Engineer: The site on demethylmenaquinone methyltransferase mixes greasy loop residues with glutamates, so a nanobody has to cover hydrocarbon without stranding charge.

The target sequence is MKLHDRLFQATGMPDKSWWHALWPDPDGIVGELRIESGMTVVDLGCGDGYFTAAIARRLGPGRVIGLDLDPAMLEQAKAACDGNSNCDWLLGDAMELSRLIDSPVDYVWMANTFHGVPDKTALSKEVAAVLLPAARFAIVNWYPITREETLVLGQPRGPRTELRMSTEDTRAVVEPAGFRLERLVELPPYHYGAIFEKT

The starting nanobody is QVQLVESGGGLVQAGGSLRLSCAASGSIFRAITQGWYRQAPGKQRELVATINMQGETVYADSVKGRFTISRDNAKNTVYLQMNSLKPEDTAVYYCRHLLVQKGELNEYWGQGTQVTVSS

Analyst: Every structure and binding change here comes from computation, not measurement. Numbering runs sequentially along each chain, without an antibody scheme. Each mutant is compared with the parent sequence, the best design up to that point.

Engineer: What would you anticipate from V58Y in the binder's CDR2?

Analyst: A predicted improvement, so it joins the parent sequence. Valine touches only target L151, whereas the larger tyrosine also reaches E148 and P156. Elsewhere, binder T33 and Y37 gain hydrogen bonds to target E149, suggesting a better fit overall.

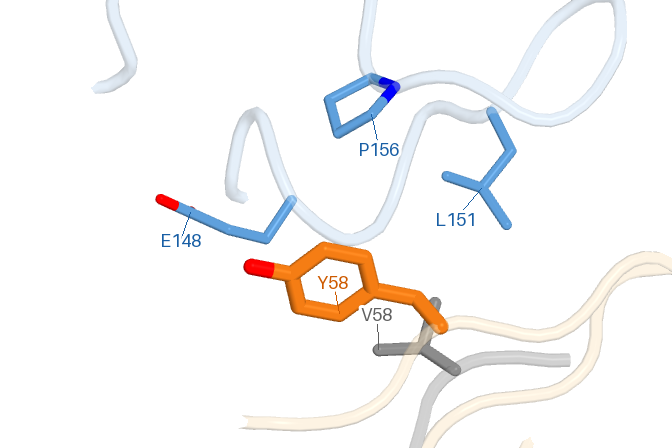
V58Y beside target E148, L151 and P156, with the old side chain gray, the new orange and target residues blue. The close-ups each come from a single predicted structure, whose polar contacts are dashed; some don't hold up in repeat predictions, and the text doesn't count them.

Engineer: Characterise the outcome of T50H, also in CDR2.

Analyst: Predicted binding is badly impaired. Threonine rests against target E149. Histidine keeps that contact, touches L151 and hydrogen-bonds to the E148 backbone, but binder Y58 loses E148. The ring probably crowds its neighbours.

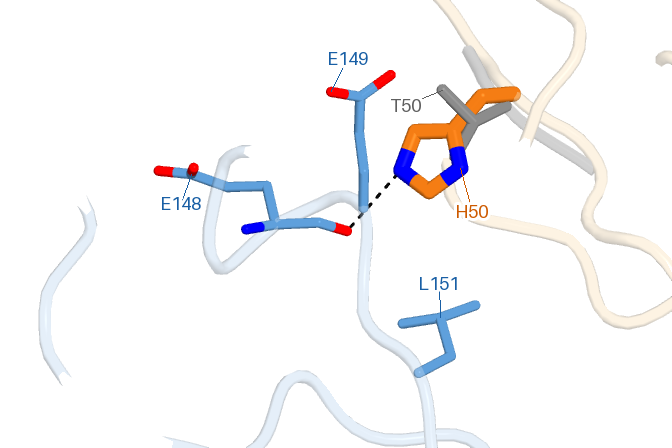
T50H with target E148, E149 and L151.

Engineer: Does binding survive E56M/G103N intact?

Analyst: No, it is predicted to weaken greatly, and the binder cannot be placed reliably. In the parent, E56 in CDR2 hydrogen-bonds to the backbone of target L153 and G154, which methionine's side chain cannot do. G103 in CDR3 makes a backbone hydrogen bond to target Y143. Either mutation could be responsible.

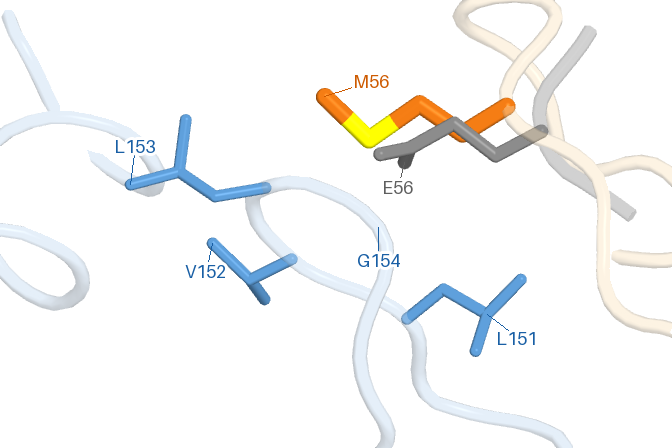
E56M with target L151 through G154.

Engineer: Is L105V, in CDR3, an improvement?

Analyst: No, a large predicted regression, with no trustworthy bound arrangement. Leucine lies across target Y143, P144 and I145. Valine is also hydrophobic, but it is shorter and branches nearer the backbone, so it probably cannot cover that patch.

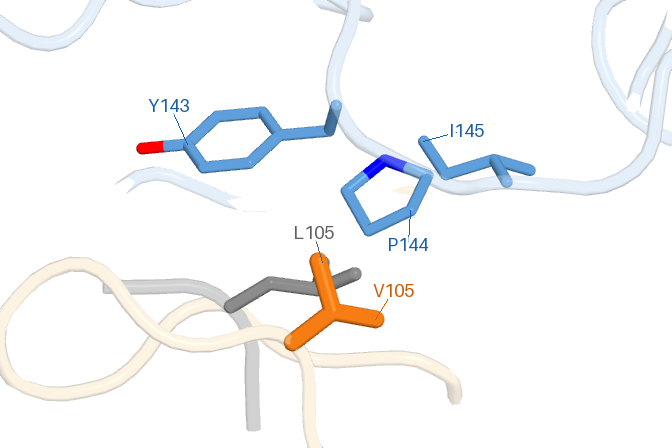
L105V with target Y143, P144 and I145.

Engineer: Does T57D/R96Y reduce the binder's hold?

Analyst: Yes, the modelled hold falls sharply and the docking becomes uncertain. T57 in CDR2 only grazes target L151, while R96 in CDR3 forms a salt bridge with E149. Removing that positive charge and adding an acid plausibly suits this acidic site poorly, though the effects cannot be separated.

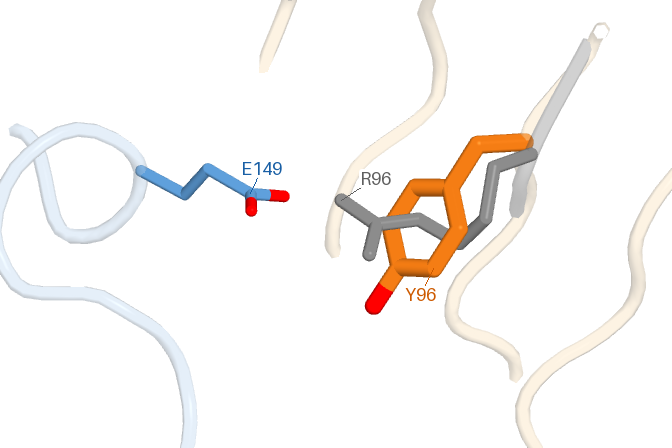
R96Y, laid onto the earlier design's pose, with target E149.

Engineer: What would you expect from G103P/E104H in CDR3?

Analyst: A steep predicted decline. Proline touches target L184, but it has no backbone NH, and glycine's hydrogen bond to Y143 disappears. Histidine finds no lasting partner, whereas glutamate hydrogen-bonds to target T167 and rests on L184. Either loss may matter.

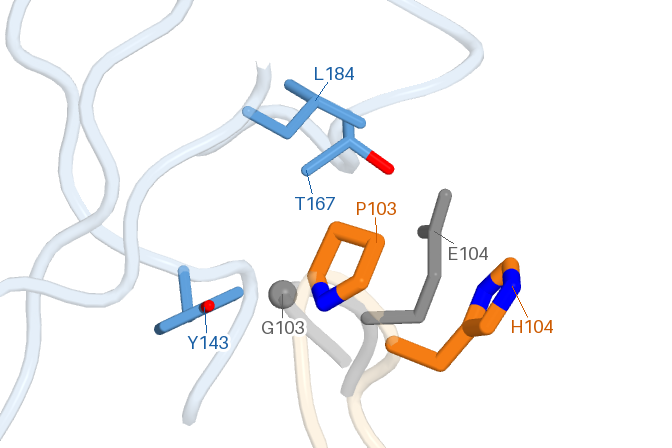
G103P/E104H with target Y143, T167 and L184.

Engineer: How would you describe binding with E56W?

Analyst: Severely impaired, in the prediction. Tryptophan contacts target A21, L151, V152 and L153, but gives up glutamate's hydrogen bonds to the loop backbone. Binder N52 and M53 gain contacts, while Y58 loses E148 and P156, and T33 loses its bond to E149. The bulk seems to disturb the fit more than the added surface repays.

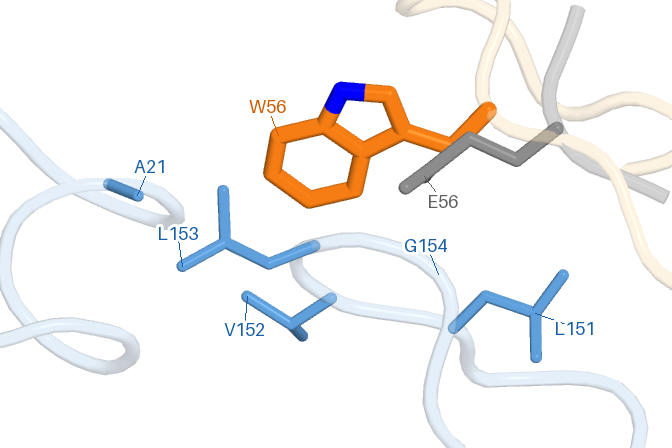
E56W with target A21 and L151 through G154.

Engineer: Does binding come through G103A/E104R intact?

Analyst: Yes, it is predicted to stay about level, so the parent stands. Alanine keeps the backbone bond to target Y143, adds one to E186 and touches L184. Arginine trades the T167 hydrogen bond for a salt bridge with target E168, but sits near the like-charged R171. Gains and costs may cancel.

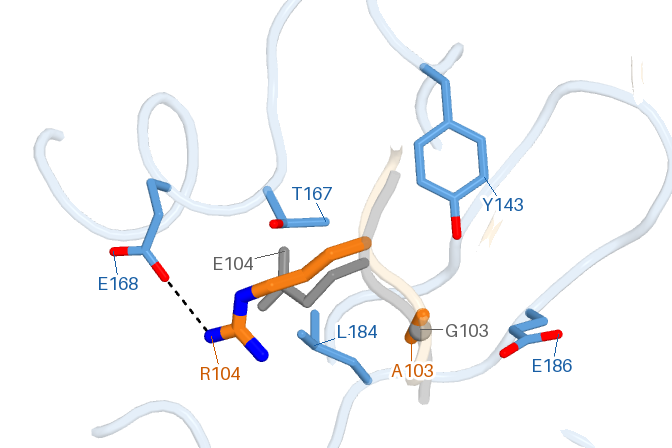
G103A/E104R with target Y143, T167, E168, L184 and E186.

Engineer: Does N52A in CDR2 improve on the parent?

Analyst: No, it is a major computed regression. Asparagine hydrogen-bonds to target Y190, which alanine merely brushes. Binder Y37 also loses its bond to E149, although E56 gains one to the V152 backbone. The amide probably helps position CDR2.

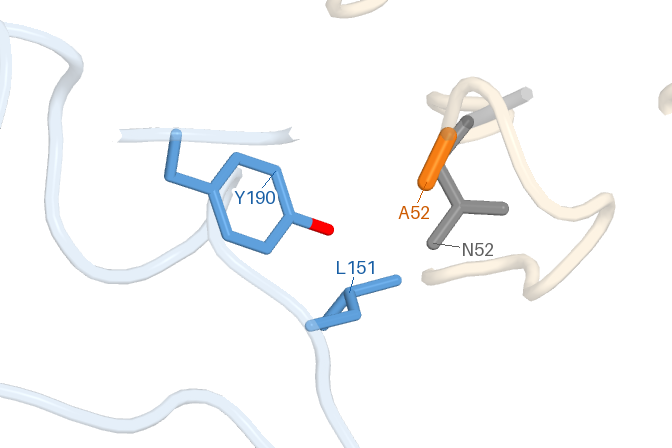
N52A with target L151 and Y190.

Engineer: Does M53K, next door, loosen the hold?

Analyst: No, the predicted hold becomes firmer, and K53 is carried forward. Neither methionine nor lysine touches the target consistently here, so direct contacts don't explain it. Binder T50 gains a hydrogen bond to E149, and extra positive charge may suit the acidic surface.

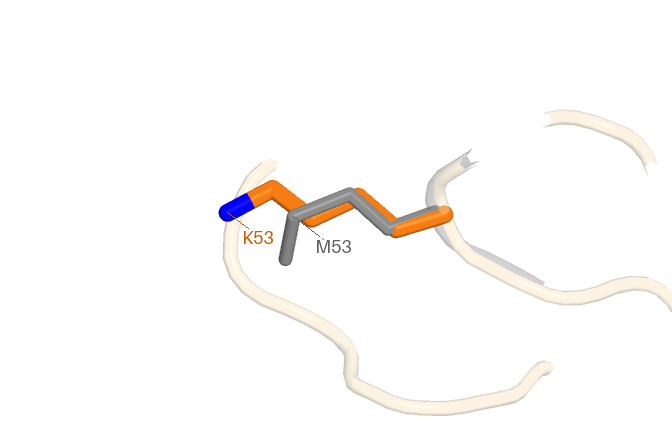
Close-up of M53K, with no target residue near enough to draw.

Engineer: What do you anticipate for K102R in CDR3?

Analyst: Essentially no predicted change, and K102 stays. Lysine skims target L184, while arginine keeps the charge but has no stable contact. Binder T50 loses its bond to E149 and E104 nears target E168, apparently at little cost.

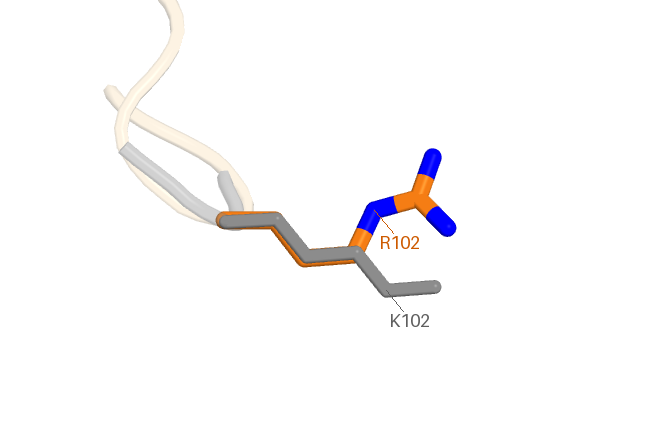
Close-up of K102R, with no target residue within drawing range.

Engineer: Characterise I28T/L105V.

Analyst: Computed binding is heavily impaired. Position 28 in CDR1 makes no persistent contact with either side chain. Valine retains target Y143 but loses P144 and I145, and binder G103 and T50 lose hydrogen bonds. Since L105V alone does similar damage in an earlier parent, it is the likelier cause.

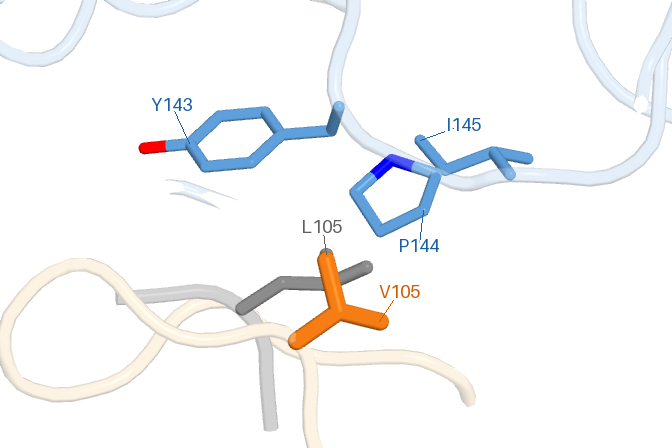
L105V with target Y143, P144 and I145.

Engineer: Does binding withstand T33F/G103I?

Analyst: No, it is predicted to weaken drastically, and no dependable complex emerges. T33 in CDR1 hydrogen-bonds to target E149, and G103 lies close enough to bond to Y143 through its backbone. Both replacements are much bulkier, and either might not fit.

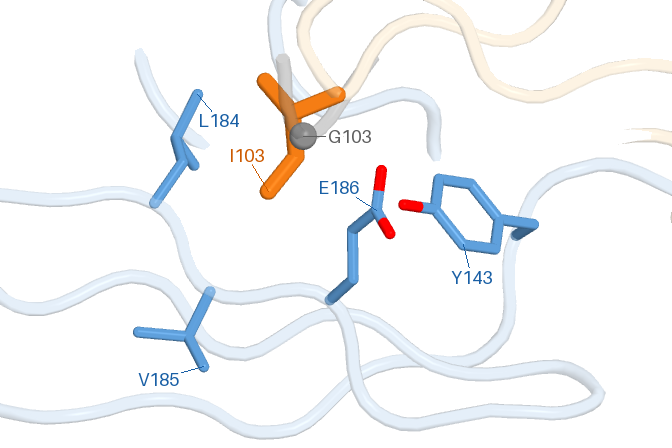
G103I with target Y143, L184, V185 and E186.

Engineer: Does T33I/G103A represent an improvement?

Analyst: Yes, a predicted improvement, and both enter the parent sequence. Isoleucine gives up the hydrogen bond to target E149 but packs against it and I145. Alanine keeps its backbone bond to Y143, adds one to E186, and settles against the strand from L184 to E186. Binder R30 regains its starting salt bridge with E186, while I32 loses I145 and Y190. Modest hydrophobic additions seem to fit, but neither mutation appears alone, so credit belongs to the pair.

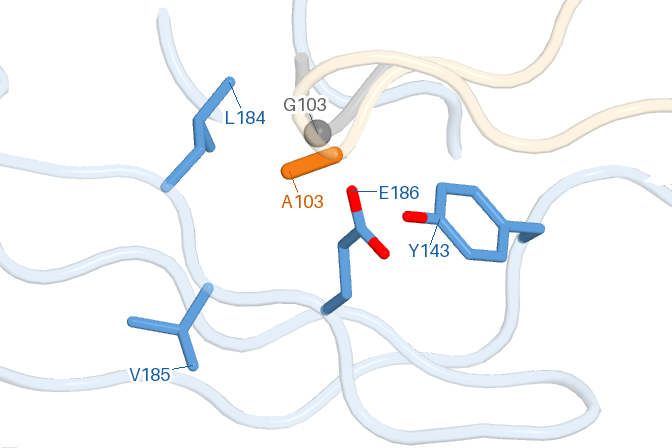
G103A with target Y143, L184, V185 and E186.

Engineer: Does T50S reduce the hold?

Analyst: No, the modelled hold is about the same, so T50 remains. Serine stays against target E149 and adds a hydrogen bond to it. Threonine's methyl group appears dispensable.

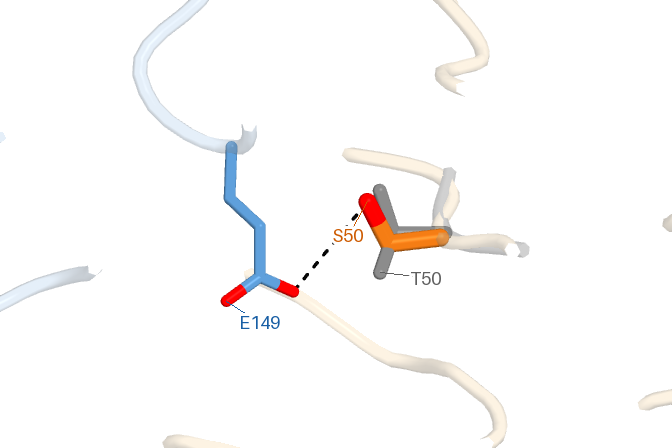
T50S with target E149.

Engineer: What outcome would you expect for R30Q/E56D?

Analyst: Little predicted change, and the parent is kept. Glutamine in CDR1 loses the salt bridge to target E186. The shorter aspartate loses the backbone hydrogen bonds but still lies against L151 and G154. Unless the mutations offset each other, neither the bridge nor those bonds is essential in this parent.

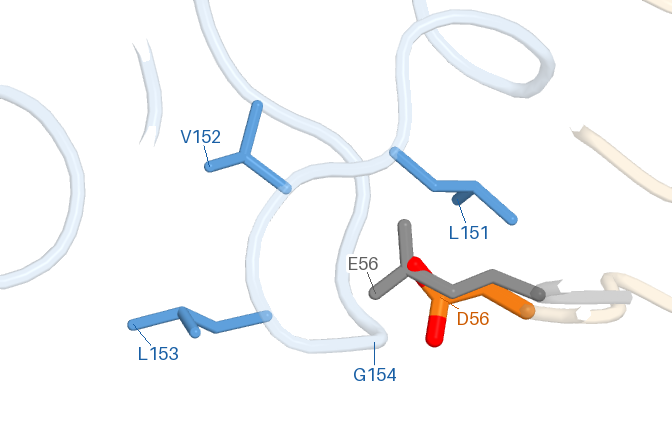
E56D with target L151 through G154.

Engineer: Which design comes out best overall?

Analyst: The one carrying T33I/M53K/V58Y/G103A. It is predicted to bind far better than the start, with a confidently modelled interface.

Its sequence is QVQLVESGGGLVQAGGSLRLSCAASGSIFRAIIQGWYRQAPGKQRELVATINKQGETYYADSVKGRFTISRDNAKNTVYLQMNSLKPEDTAVYYCRHLLVQKAELNEYWGQGTQVTVSS

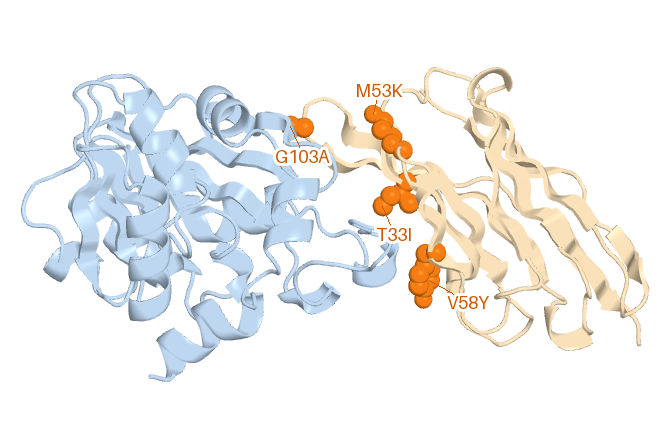
The whole final complex, target pale blue and binder pale orange, with side chains that differ from the start as orange spheres.

Engineer: So what does this target want from a binder?

Analyst: The predictions favor hydrophobic cover over the target's Y143 to I145 loop, from L105, L98, V100 and, in the best design, I33. They favor tyrosine at binder position 58 against target E148 and L151, and asparagine at 52 for Y190. Near target E149, they favor a small hydroxyl side chain at 50 and probably the positive charge of R96. Position 103 seems to need a small residue whose backbone can bond to Y143 and E186. Either acid appears to serve at 56, and lysine beats methionine at 53. Binder positions 30 and 102 look more forgiving.

The predictions argue against shortening L105, removing the N52 amide, or putting rings at 50 or 56. With less certainty, because these come in pairs, they also disfavor phenylalanine at 33 and proline or anything larger than alanine at 103.